Q: What are the two sequences?

A: The target is a DUF3144 domain-containing protein from Massilia, possibly just one domain of it: MSTKNPAPLFKPFSWVSEQNQAGRYDMLSNIRDLASGVATALQLVERSELLEIAGDARIIDGATARRFYRMSIAAMSVIESYIDEHFDEMDDLGAQTNSQKGGA

The starting minibinder, 91 residues long, is: SAKLIILLAKLVAIIAEIILDYYAGKRGGGPMTPEEIEEVEEKLEQAKEIIDDAEEEVDEEGDEAARELLEVSKRVVKSLEKALEKAKAKQ

The two are predicted to dock like this:
């Protein structure tokens, strides 16, 4: 019986501290899942629109397409918040301090 | 419109790629390499082109939900640009 977990899409985080790596991995995984979910949902809406243009019945009605748009907006807002708070806070605390002291 | 939806899906996909590329460079424990920076810059330029095209479509079509999605995606791209500039400053 296989006990193997899915491999990550990119190299392990062994050179980031393990505590930072765990928190950063969760944030990165959340961002990736949200962005992938949005892209997939929009592709489904697109496919439904193309079916309707071709004269077939749409597979996603207008109310469902609207819900996918609302979900996508919320997901991208979460991604924005993660980037602004977590990228700046975690990555930038050291680098931002150096850059802001040296910039003007 | 199907054109606007495709543009938004492409924009989200490029944003996801930029995040992965940016984090790959940073996870090395040092500044991004010049090659990683150039890759991210090219993807950011592509994202900005898609944004320009999507802005024209949304202004002509007037879809409020698509407009809101575009606006939040633009803010994400701006945040990624700021992160890239900080990474370039560490070069």

Q: Where do they meet?

A: The binder's helices 1 and 3 lie against a helical face of the target. There, hydrophobic target residues such as V38, L42, M76, I83 and F87 are bordered by charged ones, including E46, R70, E80 and D88. All structures and binding effects here are a model's predictions, not measurements.

Q: Binder A89, in helix 3, has no stable contact with the target. Does A89N enhance predicted affinity over the starting design?

A: No, it is comparable. Asparagine finds no partner either, so the starting design remains the incumbent, the best so far.

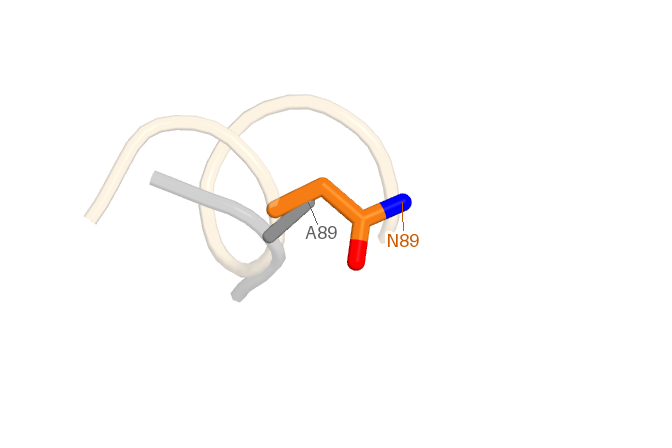
A89N, with no target residue near enough to draw; close-ups show old side chains in gray, new ones in orange and target residues in blue. In every panel, a dashed line is a polar contact in that particular model; the text goes by what most predictions agree on, which may be fewer bonds.

Q: Binder I6, in helix 1, rests against target E46. What does I6R do to binding?

A: It strengthens predicted binding, and the mutant becomes the incumbent. Arginine keeps the contact and adds a salt bridge to E46, probably helping by pairing a charge that isoleucine cannot.

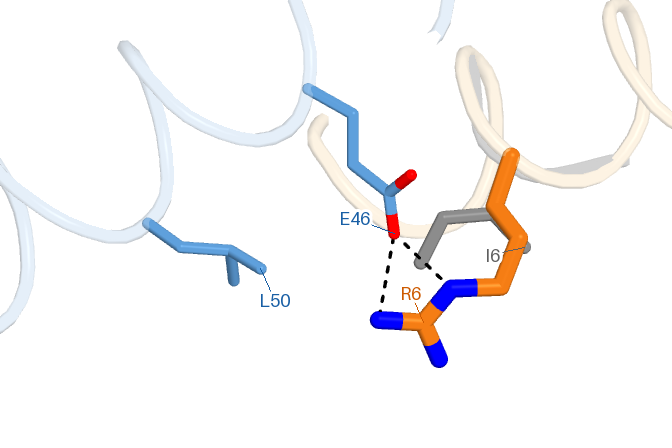
I6R with target E46 and L50.

Q: Binder V12, in helix 1, sits among target A35, V38, A39 and M76. Is V12W a better binder than the incumbent?

A: No, it is predicted to be far poorer, and the model cannot place it reliably. Tryptophan is probably too bulky for this snug hydrophobic spot.

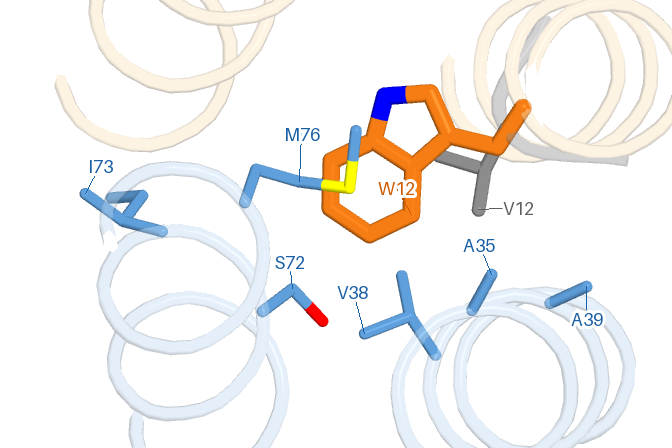
V12W laid onto the earlier pose, with target A35, V38, A39, S72, I73 and M76.

Q: Binder Y23, in helix 1, touches target Y25, L28 and F87. Up, down or flat for Y23N?

A: Up, in the prediction, making this the incumbent. Asparagine retains only L28. Elsewhere, binder A16 reaches target A35, binder A83 meets target F87, and binder I19 trades target F87 for R32, while binder K90 loses its salt bridge to target D92. Removing the ring may let the helices settle more comfortably.

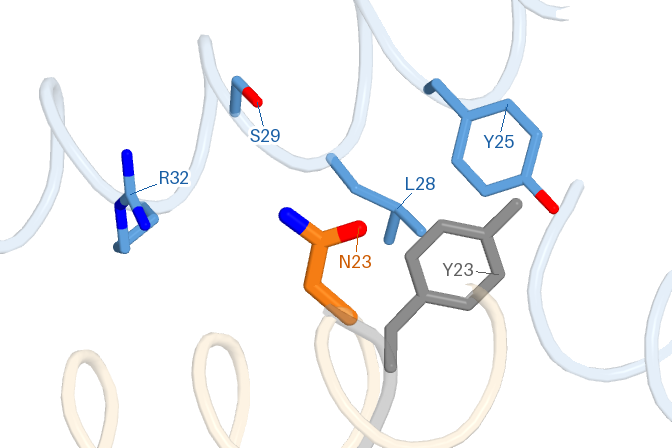
Y23N, the old binder laid onto the new pose, with target Y25, L28, S29 and R32.

Q: Binder L8, in helix 1, grazes target L42 and Y69. Does L8F enhance affinity?

A: No, predicted affinity is greatly diminished. Phenylalanine and binder I5 both engage target Y69, but binder I15, I19 and L69 lose target M76, R32 and L42, respectively. The ring may wedge the surfaces apart.

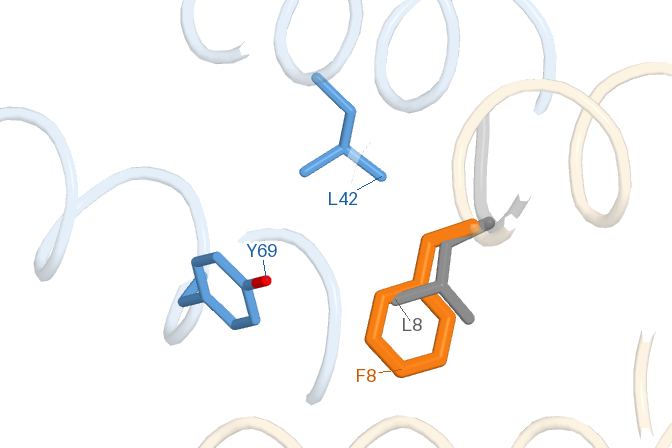
L8F with target L42 and Y69.

Q: Binder V76, in helix 3, contacts target M76, I79 and E80. What does V76L do?

A: It sharply weakens predicted binding. Leucine and binder I19 both reach target I83, and binder K26 forms a salt bridge with target D91. However, binder V12, A16 and I19 lose target A39, A35 and R32, respectively. Extra bulk on helix 3 seems to unseat helix 1.

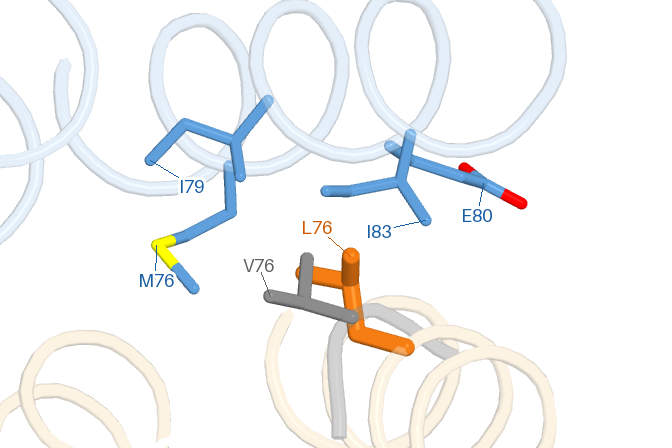
V76L with target M76, I79, E80 and I83.

Q: Binder L69, in helix 3, nestles against target L42, Y69, S72 and I73. Is L69P a better binder?

A: No, it is expected to be much poorer, with no trustworthy binding arrangement. Proline lacks the backbone amide hydrogen a helix needs, so it probably distorts helix 3 besides removing leucine's hydrophobic contacts.

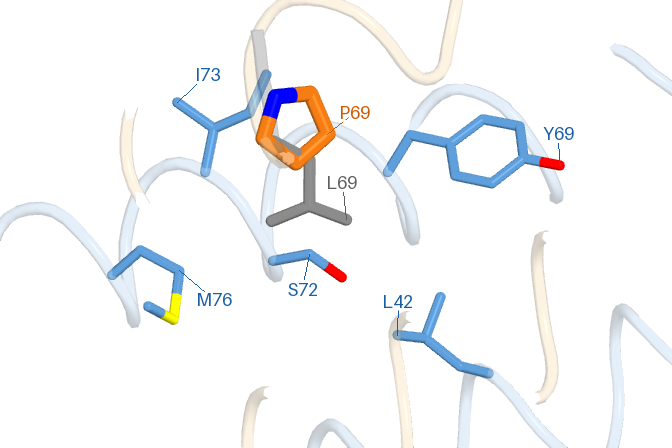
L69P with target L42, Y69, S72, I73 and M76.

Q: Binder R6 lies against target E46 and forms a salt bridge with it. Up, down or flat for the reversion R6I?

A: Far down, by prediction. Isoleucine still touches E46, but the salt bridge is gone, supporting the idea that charge pairing matters here. The incumbent keeps R6.

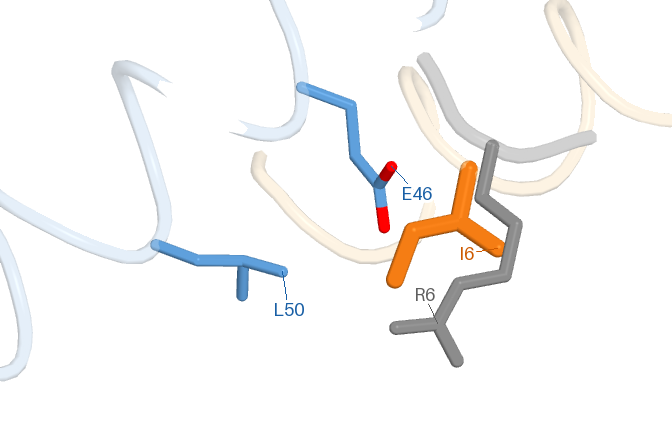
R6I with target E46 and L50.

Q: Binder L80, in helix 3, leans on target I83 and F87. Does L80A enhance affinity?

A: No, computed affinity falls steeply. Alanine only brushes I83 and misses F87, probably leaving a gap over this hydrophobic patch.

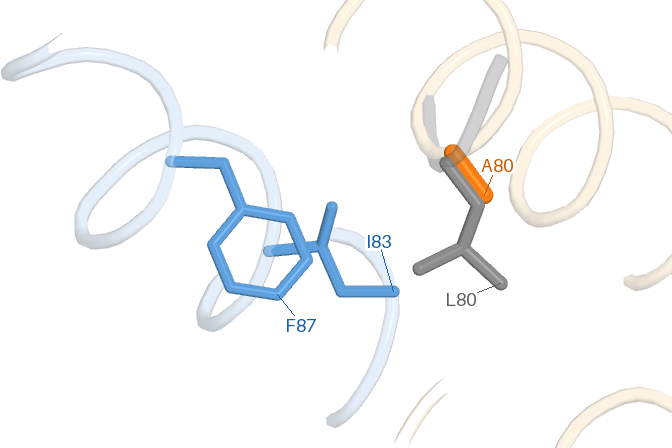
L80A with target I83 and F87.

Q: Binder V76 again, against target M76, I79 and E80: what does V76I do?

A: It weakens predicted binding, though less than leucine does. Isoleucine and binder I19 gain target I83, and the same helix 1 contacts with target A35, A39 and R32 disappear. Even with valine's branching preserved, one more carbon appears to be too much.

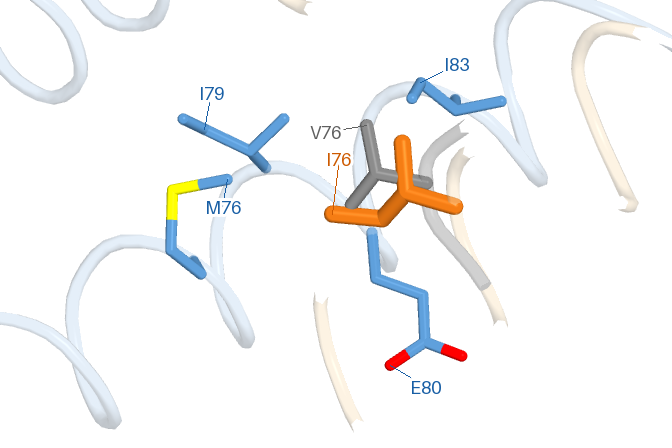
V76I with target M76, I79, E80 and I83.

Q: Binder A65, in helix 3, touches target Y69. Is A65L a better binder?

A: Yes, it is predicted to be better, and it becomes the incumbent. Leucine keeps Y69 and extends to target R66 and R70. Arginine has a hydrocarbon stem beneath its charged tip, so these residues and the tyrosine ring plausibly offer nonpolar surface that alanine leaves uncovered.

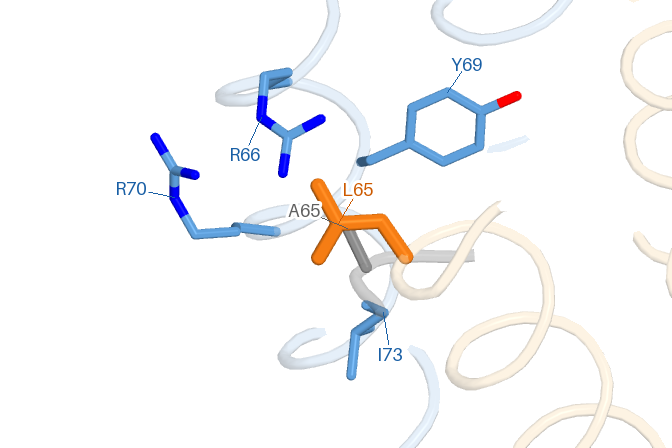
A65L with target R66, Y69, R70 and I73.

Q: Binder I5, in helix 1, contacts target L42, V45 and E46. Up, down or flat for I5A?

A: Flat in the model, so I5 stays. Alanine keeps V45 and E46 but loses L42. Binder A9 gains target A39, while binder K26 loses target M90. Isoleucine's bulk seems dispensable here.

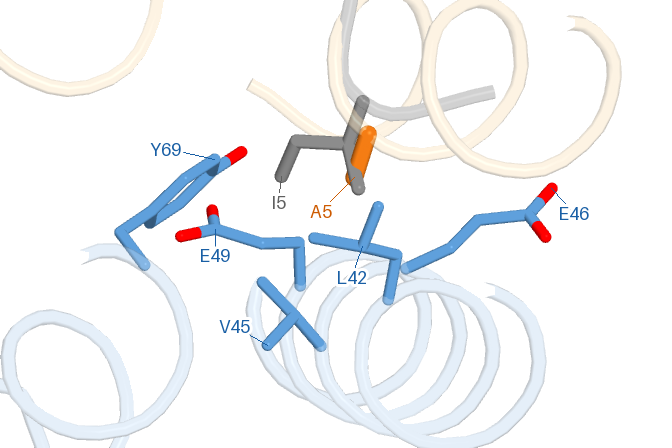
I5A with target L42, V45, E46, E49 and Y69.

Q: Binder D63, in a loop, has no lasting target contact. Does D63F enhance affinity?

A: No, predicted affinity is comparable, and D63 stays. Phenylalanine reaches target Y69, but this peripheral contact apparently adds little.

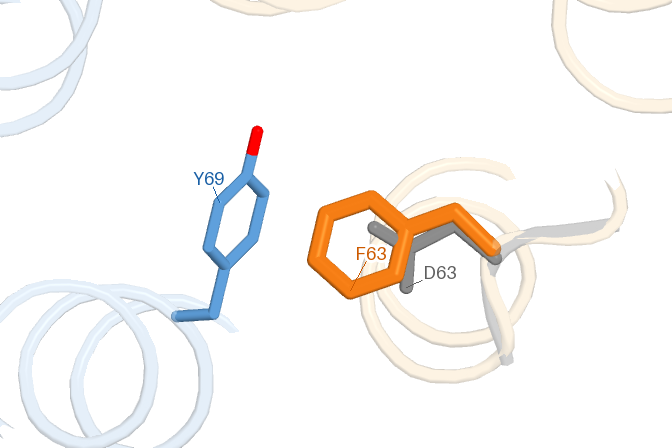
D63F with target Y69.

Q: Binder A13, in helix 1, just brushes target A39. What does A13K do?

A: It weakens predicted binding. Lysine only skims target A39 and Q43. It may be awkward to accommodate a charge there without an acidic partner, but the contacts offer no clear explanation.

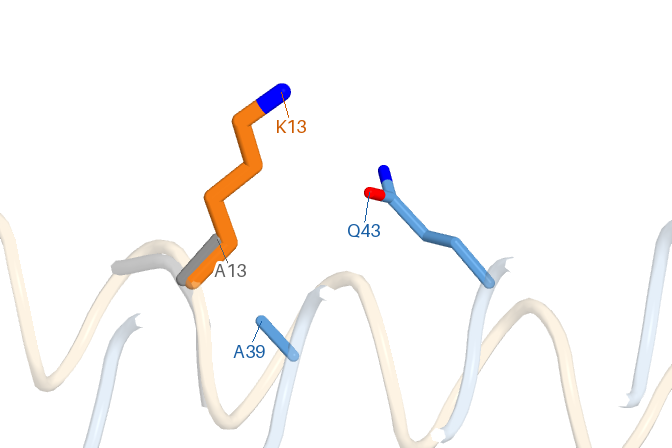
A13K with target A39 and Q43.

Q: Binder V76 still sits against target M76, I79 and E80. Is V76W a better binder?

A: No, it is predicted to be far poorer, and its position on the target becomes uncertain. Leucine, isoleucine and tryptophan are all larger than valine and all do worse, suggesting a tight size limit.

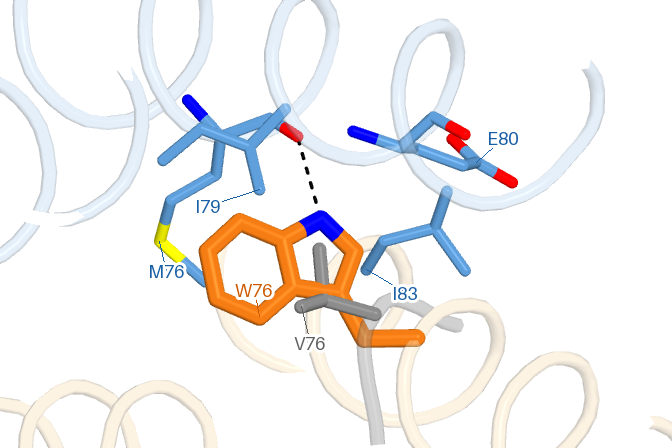
V76W with target M76, I79, E80 and I83.

Q: Binder K90, at the end of helix 3, touches target D91. Up, down or flat for K90A?

A: Flat, as modelled, and the incumbent stands. Alanine makes no persistent contact, suggesting that the lysine contributes little.

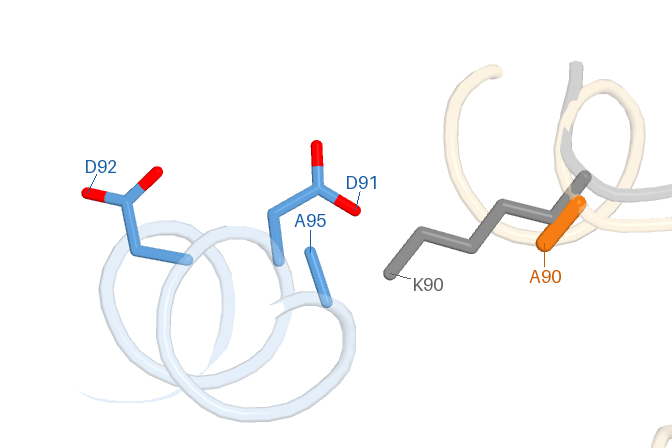
K90A with target D91, D92 and A95.

Q: With binder K90 still beside target D91, does K90H enhance affinity?

A: No, the prediction is comparable, so K90 stays. Histidine also fails to hold a contact, consistent with a tolerant position at the rim.

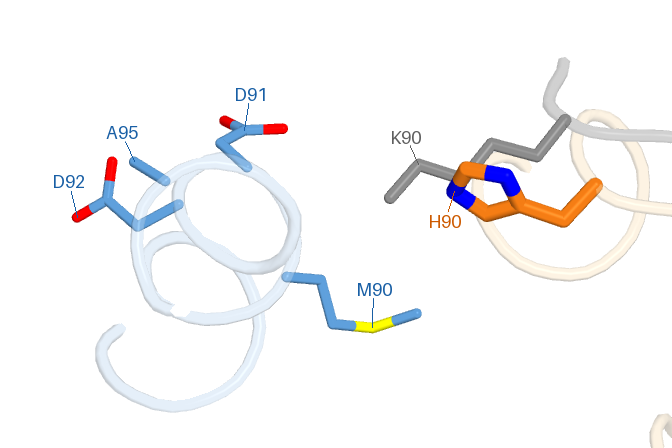
K90H with target M90, D91, D92 and A95.

Q: Binder R27, in helix 1, lies against target Y25. What does R27H do?

A: Nothing notable; predicted binding holds steady, and R27 stays. Histidine lets go of Y25, so that contact is probably minor.

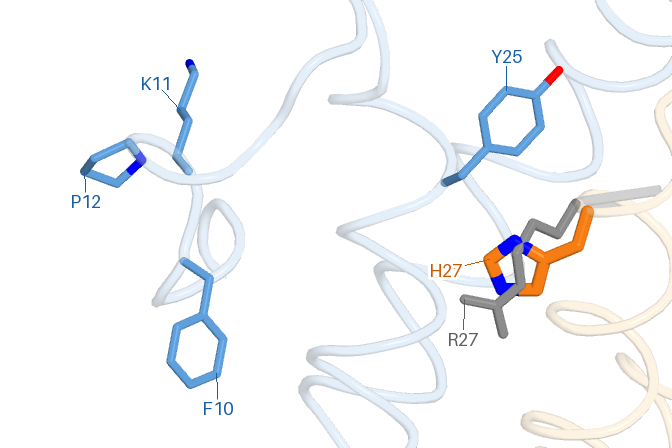
R27H with target F10, K11, P12 and Y25.

Q: Which design is best overall?

A: The one carrying I6R+Y23N+A65L, which has a confidently modelled interface and is predicted to bind far better than the starting design: SAKLIRLLAKLVAIIAEIILDYNAGKRGGGPMTPEEIEEVEEKLEQAKEIIDDAEEEVDEEGDELARELLEVSKRVVKSLEKALEKAKAKQ

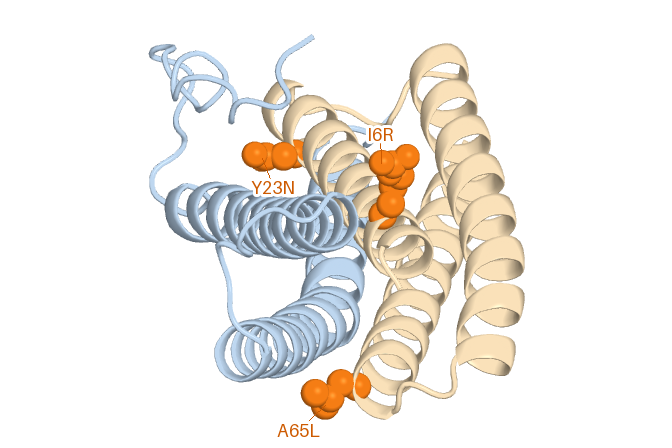
The final complex, with the target pale blue, the binder pale orange and side chains that differ from the start as orange spheres.

Q: What does this target want from a binder?

A: The predictions favor a closely fitted hydrophobic core spanning helices 1 and 3. That means valine at binder 12 and 76, on either side of target M76, leucine at binder 69 against target L42 and I73, and leucine at binder 80 over target I83 and F87. Toward the edges, they favor arginine at binder 6 to pair with target E46, leucine at binder 65 along target R66, Y69 and R70, and the smaller asparagine over tyrosine at binder 23.

They disfavor aromatic bulk at binder 8 and 12, enlarging binder 76, lysine at binder 13, proline at binder 69 and trimming binder 80 to alanine. Binder positions 5, 27, 63, 89 and 90 tolerate the mutations tried. An added contact appears to help only when the rest of the interface stays seated.